The target is an NT5C-type 5' nucleotidase from Aneurinibacillus, or possibly one domain of it.

Target sequence: MNSKQIILVDIDNSISATNEKLKEVVPGFTTERYPFPFPPHFFEESSIFDDVKPVKGAMEKLKEWHDKGHFIYYVTARDSSSFHRTVRWLKKHGFPSSLVICSKNKQRVASIIGATIAVDDAPNEIEQLKSVVARVLVPAHDYNKQYENRFFNWSDVAI

The starting design is a 78-residue minibinder: MSKTLEELAKELDDELEKVFKPEKSEEPFHIYVEEDDEAYIEYEIKGGKIVPVDKKGDEKKLKKVRRKVLEQLKEIKK

Co-folded model of the target and the binder:
Amino acid sequence: MNSKQIILVDIDNSISATNEKLKEVVPGFTTERYPFPFPPHFFEESSIFDDVKPVKGAMEKLKEWHDKGHFIYYVTARDSSSFHRTVRWLKKHGFPSSLVICSKNKQRVASIIGATIAVDDAPNEIEQLKSVVARVLVPAHDYNKQYENRFFNWSDVAI
Amino acid sequence: MSKTLEELAKELDDELEKVFKPEKSEEPFHIYVEEDDEAYIEYEIKGGKIVPVDKKGDEKKLKKVRRKVLEQLKEIKK
């Protein structure tokens, strides 16, 4: 039973290509201003979370982890009103079924579930998660270049 | 032999409370689990309580969802 991991998985820009969708549909969107200032309720009133494409290789890697007996927990900072569309999206794209937790406090959730690994792109989340998980896997983006061990392709990720 | 839906629901509520240990001052957060398109359960942790806020599915499918969540929660070691 050694090597089974409890893996906290972020959604936006980790397994969903949210910034790529934003570049398509939001005039003036840029990752140079991180975080980008959206008006209140912007995502709730849009179809972005419905329409966003999965990050290449993400579903396949998570399915591999699930099939090997690892436990995957989706933890997102999305507003709770986007919860059902988030679950629909995960299912639509074949991601392994598991708990989906909507929380602004991922560090607390990681501690509660005993997460050993976390996947997150956001620097503020990465710093908080480092205090409670053994490994934080960082998908590479322009705003997280300070992290040395980032990954560029899900197919290259190994646990 | 097999547990009723009510017995599974109570067992799940107890396990969620044991794992998440909700506090009255805590910001609400949301837990969701689904089994296929045909069944799901939705909880909100609010005011120090685990509050069921929605569910979908017939009795058989809701039992399956609740067993699945219970299994996952029991793998969280204390």

The site centres on the target strand running from V100 to S103, with F83, H84, V87 and K91 on one flank and R108, I112 and I113 on the other. The binder's first strand pairs with it, while its second strand, two helices and loops meet the surrounding surface. All structures and binding outcomes here are computed, and none is measured. Each round alters the running best, initially the starting design.

The first round makes F20E+F29Y+L73E. Binder F20 packs against target I101 and I112, F29 rests on target I101 and S103, and L73 grazes target L99. Together the substitutions are predicted to weaken binding greatly, and no reliable complex emerges. Adding charge and polarity beside hydrophobic side chains is a plausible cause, though no single substitution can be blamed.

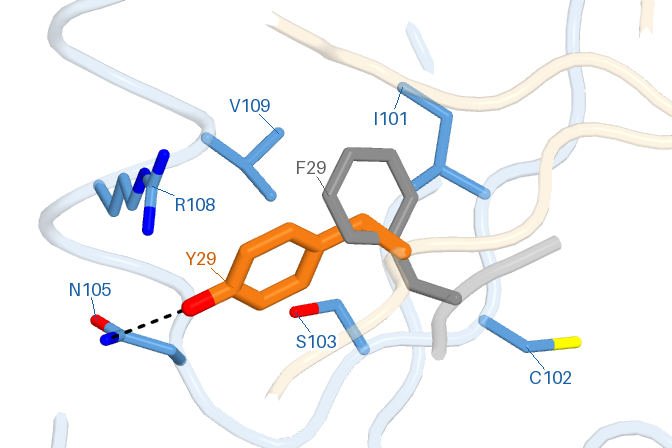
F29Y beside target I101, S103, R108 and V109, with the old side chain gray, the new one orange and target residues blue. These views use one predicted model apiece and draw its polar contacts as dashes; the description keeps to bonds found in a majority of the models.

Next comes S25D+Y40W. Binder S25 is a loop residue without lasting target contact, and Y40, on the second strand, lies against target H84. The variant is predicted to bind tighter than the running best and is carried forward. D25 stays free, W40 keeps the H84 contact, and binder I31 gains packing on target I101. The broader ring may help, but its effect is not isolated.

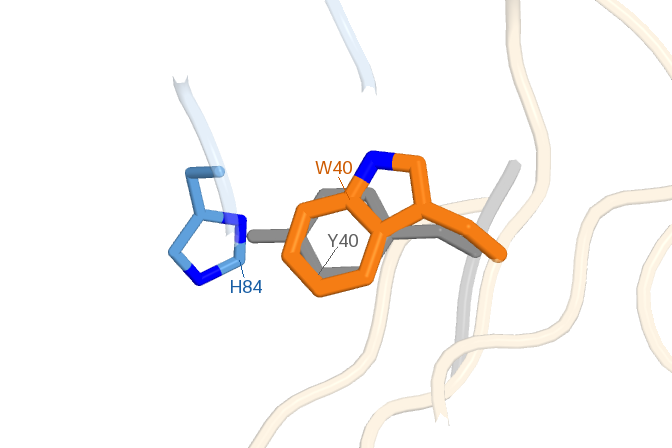
Y40W beside target H84.

E23R+I31L changes a loop glutamate salt-bridged to target R108 and a first-strand isoleucine touching target L99 and I101. Modelled in complex, the variant seems no different as a binder and is set aside. L31 retains only I101. R23 packs against R108 despite their like charges, suggesting that contact from a long side chain can serve without the salt bridge.

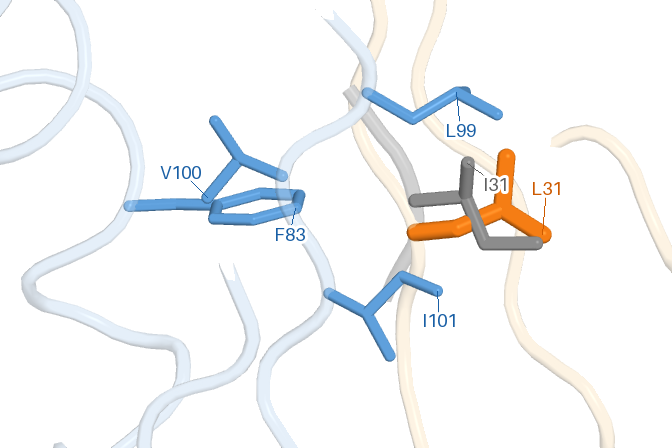
I31L among target F83, L99, V100 and I101.

In V19E+E34L, binder V19 of the first helix brushes target I112, and first-strand E34 makes a backbone hydrogen bond to target S97. Predicted binding deteriorates. E19 has no steady contact, L34 packs on target V87, and binder K68 and Q72 lose hydrogen bonds to the target. The new hydrophobic contacts, including binder I76 on target I6, apparently fail to compensate.

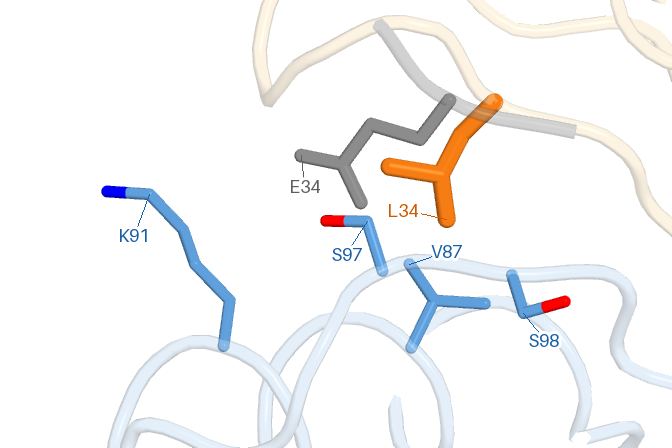
E34L near target V87, K91, S97 and S98.

H30F+Q72Y follows. Binder H30 touches target S80 and pairs backbones with target C102. Q72, on the second helix, packs on target F71, Y73 and L99 and hydrogen-bonds to target I72 and S98. The change is predicted to be about neutral for binding and is not kept. F30 preserves both interactions, as suits a backbone-mediated pairing. Y72 finds new hydrogen bonds to target Y73 and S97, perhaps offsetting those lost.

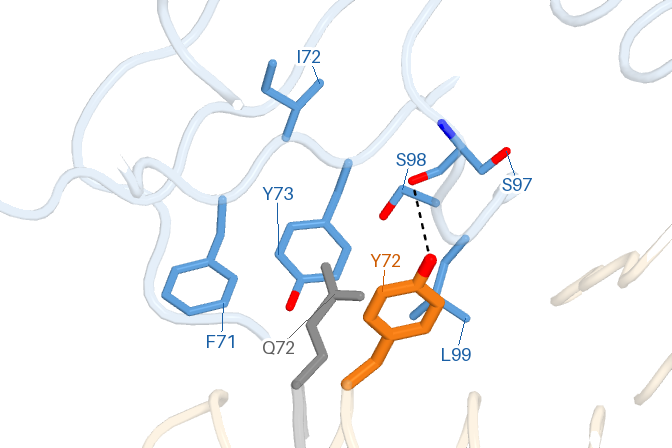
Q72Y among target F71, Y73, S97, S98 and L99.

E27I+H30Y+I76V revisits binder H30, along with E27, a free loop residue, and I76, which packs on target Y73 and I113 near the binder's C terminus. Predicted affinity is essentially unaltered, so the running best stands. I27 remains free, Y30 adds target F83 but loses the C102 pairing, and the shorter V76 keeps only I113. Gains and losses may cancel.

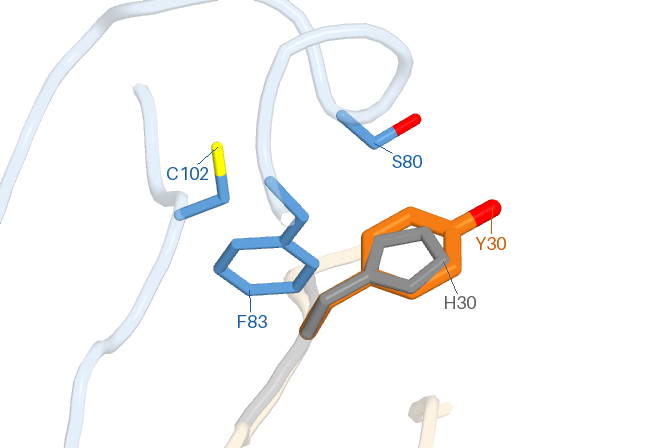
H30Y beside target S80, F83 and C102.

E27K+I31P alters the same free loop position and binder I31, which sits on target L99 and I101. The substitutions are expected to weaken binding. K27 finds no partner, P31 only skims target V100 and I101, and binder F29, Y32 and V33 all lose packing. Proline lacks an amide hydrogen and restricts the backbone, so it likely distorts the pairing strand.

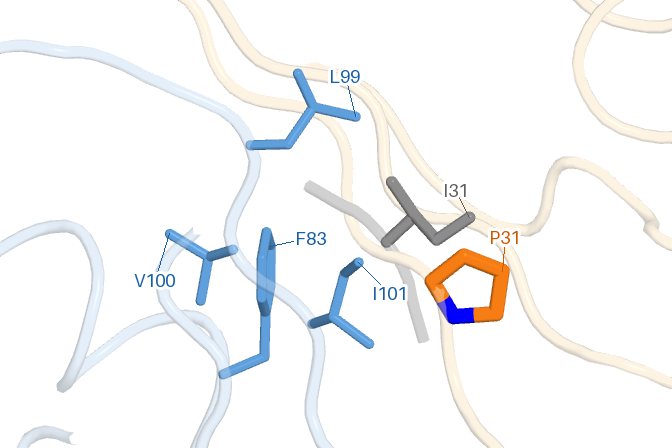
I31P among target F83, L99, V100 and I101.

D37K+Q72K replaces a loop aspartate lying against target K91 and the glutamine contacting target F71, Y73, S98 and L99. In the prediction, binding is probably indistinguishable from the running best, which stays. K37 loses K91, as like charges might, while K72 packs on Y73, S98 and L99. Neither original side chain appears essential.

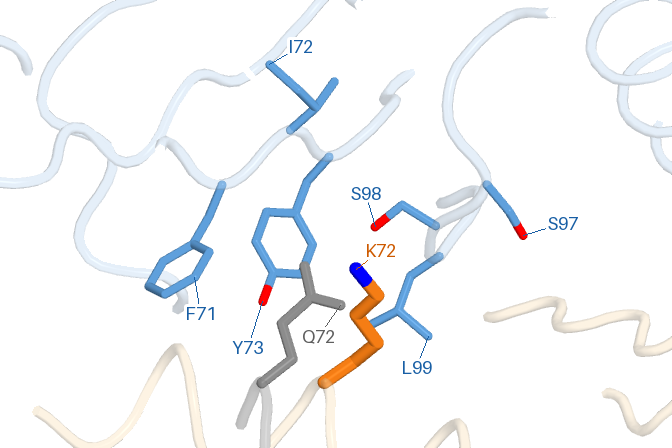
Q72K among target F71, Y73, S98 and L99.

F20Y+Y32F+I76R changes binder F20, on target I101 and I112, and I76, on target Y73 and I113. Between them, Y32 packs on target F83, V87 and V100 and pairs backbones with V100. The modelled variant appears a far weaker binder, with no dependable placement on the target. Polar groups at 20 and 76 may suit their hydrophobic partners poorly, although Y32F cannot be cleared.

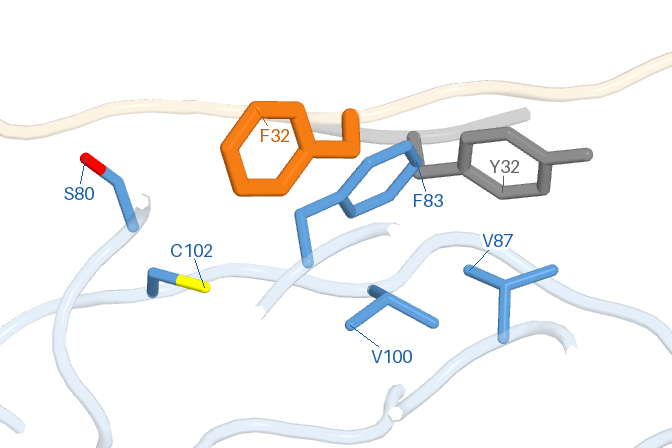
Y32F among target F83, V87 and V100.

Y32R+E34V+E75S again removes binder Y32, together with E34, bonded through its backbone to target S97, and second-helix E75, which touches target F71. Computed binding worsens. R32 keeps F83 and the V100 pairing, V34 reaches target V87, and S75 still meets F71. A positive charge among hydrophobic residues may be costly, and this is also another loss involving a hydrophobic residue at 34.

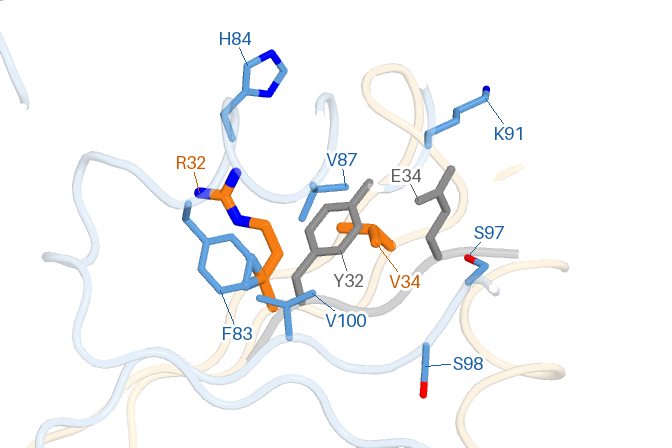
Y32R and E34V near target F83, H84, V87, S97 and V100.

H30Y+Y32A+Q72S changes the binder residues paired with target C102 and V100, plus the glutamine nestled against target F71, Y73 and L99. The result is probably a better binder in the model and becomes the running best. Y30 and A32 preserve both pairings, A32 still touches target F83, and S72 has just a backbone hydrogen bond to Y73. Binder D36 gains a salt bridge to target K91. Smaller side chains may let the binder seat more comfortably, since H30Y brought no gain in its earlier combination.

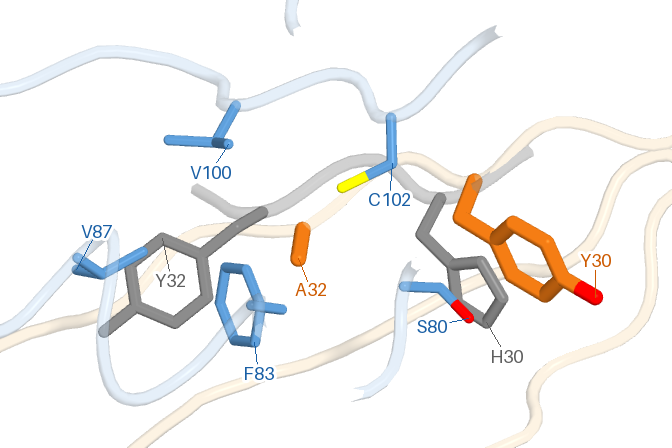
Y32A and H30Y along target S80, F83, V87, V100 and C102.

D36E+W40Y+E42I alters that salt bridge to target K91 and two second-strand residues: W40, now on target F83 and H84, and E42, lightly touching both and target S80. Computed affinity does not appreciably change, and the substitutions are dropped. E36 only brushes K91, Y40 keeps H84, and I42 packs on F83 and H84, possibly covering for the smaller ring.

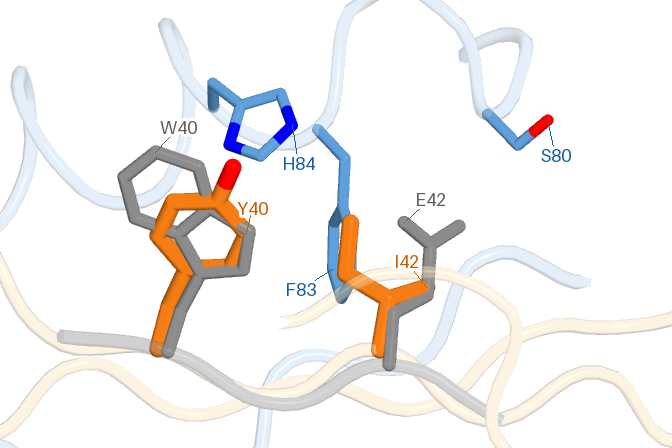
E42I and W40Y facing target S80, F83 and H84.

In Y30N+V33F+W40Y, binder Y30 meets target S80 and C102, first-strand V33 has only glancing contact with target F83, S98 and L99, and W40 covers target F83 and H84. The combination is predicted to strengthen binding and is adopted. N30 and Y40 retain their predecessors' contacts, while F33 packs on S98 and L99. The larger hydrophobic ring at 33 is the likeliest contributor, though it is never tried alone.

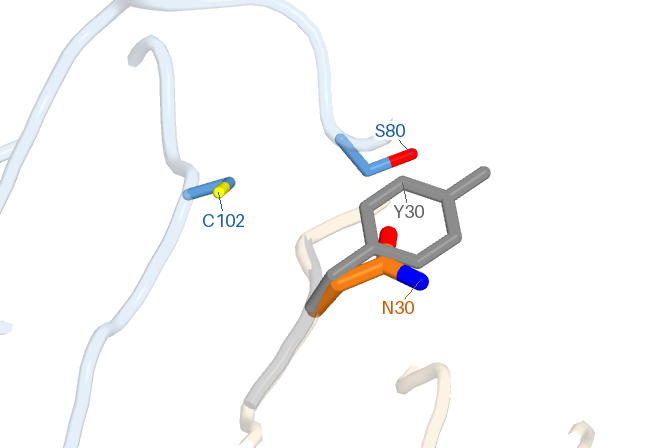
Y30N beside target S80 and C102.

F20L+N30Y+Y40W reverses two of those substitutions, at binder residues facing target S80, C102, F83 and H84. It also replaces F20, which packs on target I112 and makes a backbone hydrogen bond to target R108. Predicted binding is about level with the running best, which remains. Y30 and W40 hold their contacts. L20 makes only faint ones, but binder F29 picks up I112, perhaps compensating. The tolerated reversals further point to F33 as the source of the preceding gain.

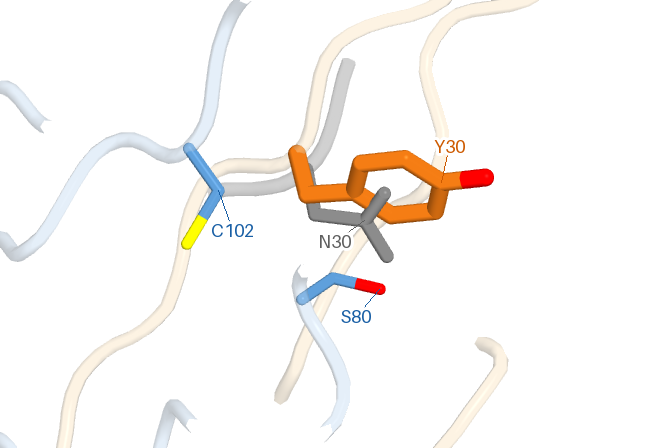
N30Y beside target S80 and C102.

D58E+L73F changes binder D58, a loop residue with no steady contact, and L73, on the second helix and just within reach of target L99. The modelled variant looks much weaker. Neither new residue holds a target contact, binder S72 loses its hydrogen bond to target Y73, and F29 leaves target V109. These losses hardly explain so large a drop, but a bulkier residue at 73 may disturb how the helix sits.

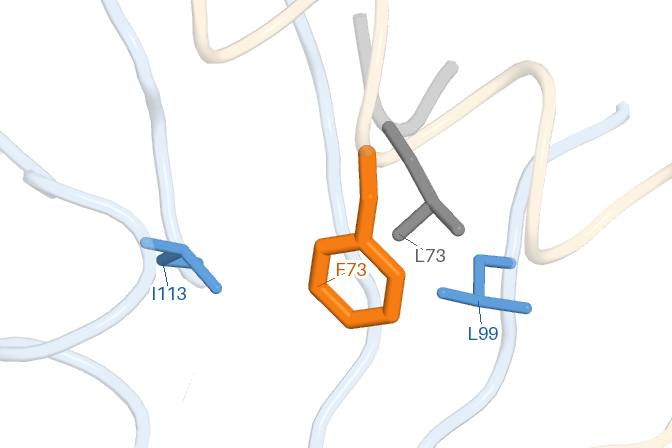
L73F near target L99 and I113.

E23D+E42I shortens the binder glutamate that packs against and salt-bridges target R108, and replaces E42, which grazes target S80. Predicted binding deteriorates sharply. D23 scarcely reaches R108, and I42 takes up target F83 as binder Y40 loses it. Since E42I was tolerated in an earlier combination, suspicion falls on the shorter acid.

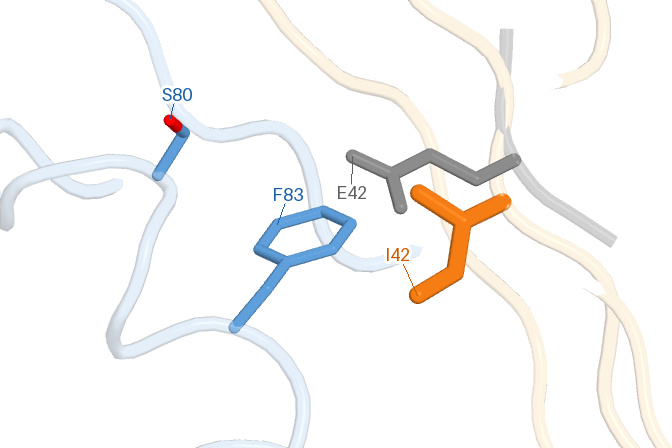
E42I near target S80 and F83.

E23D+Y40W+R66A again changes the partner of target R108, now with binder Y40, on target F83 and H84, and R66, a second-helix residue without steady contact. This is probably a far worse binder, as computed. D23 loses R108 altogether, W40 keeps both partners, and A66 makes no contact. Aspartate preserves the charge but seemingly lacks the reach.

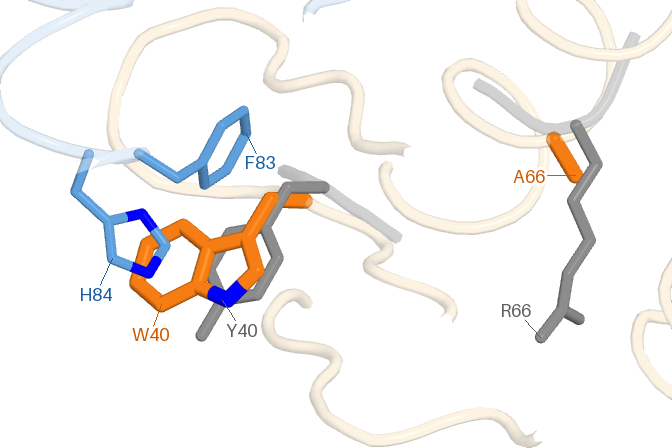
Y40W and R66A, shown with target F83 and H84.

F20L+E23D changes two binder residues that meet target R108, F20 through its backbone and E23 through its side chain. Expected affinity decreases. L20 keeps the backbone hydrogen bond but loses target I112, D23 has no lasting contact, and binder F29 loses target V109. F20L was tolerated earlier, so E23D is again the likelier cause.

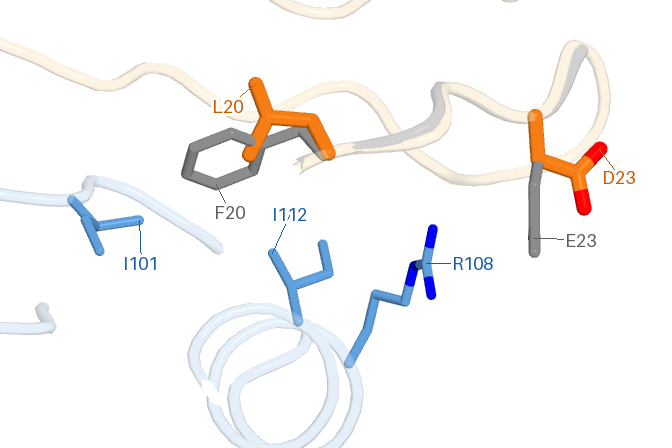
F20L and E23D near target I101, R108 and I112.

The best design overall comes from the Y30N+V33F+W40Y round and differs from the start by S25D+H30N+Y32A+V33F+Q72S. It is predicted to bind far better than the start, with a confidently modelled interface.

Final sequence: MSKTLEELAKELDDELEKVFKPEKDEEPFNIAFEEDDEAYIEYEIKGGKIVPVDKKGDEKKLKKVRRKVLESLKEIKK

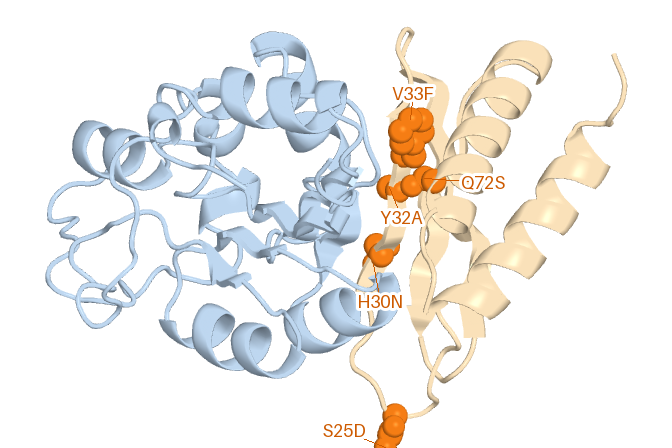
The final complex, with the target pale blue, the binder pale orange and side chains that differ from the start as orange spheres.

The predictions favor a binder whose first strand pairs with target C102 and V100 through positions 30 and 32. Position 30 accepts varied side chains, while the best designs have alanine at 32. Hydrophobic residues at 29, 31 and 33 cover target I101, V109 and L99, with phenylalanine preferred at 33. On one flank, tyrosine or tryptophan at 40 suits target F83 and H84. On the other, hydrophobic residues at 20 and 76 meet target I112 and I113, and target R108 is best served by a long side chain at 23, such as glutamate. Serine suffices at 72, and leucine is best left at 73.

The predictions argue against aspartate at 23, proline in the pairing strand, polar groups at 20, arginine at 32 or 76, and hydrophobic replacements for E34, which finally packs on target F83 and V87 and hydrogen-bonds to target H84. Every round combines substitutions, so each of these preferences remains an inference.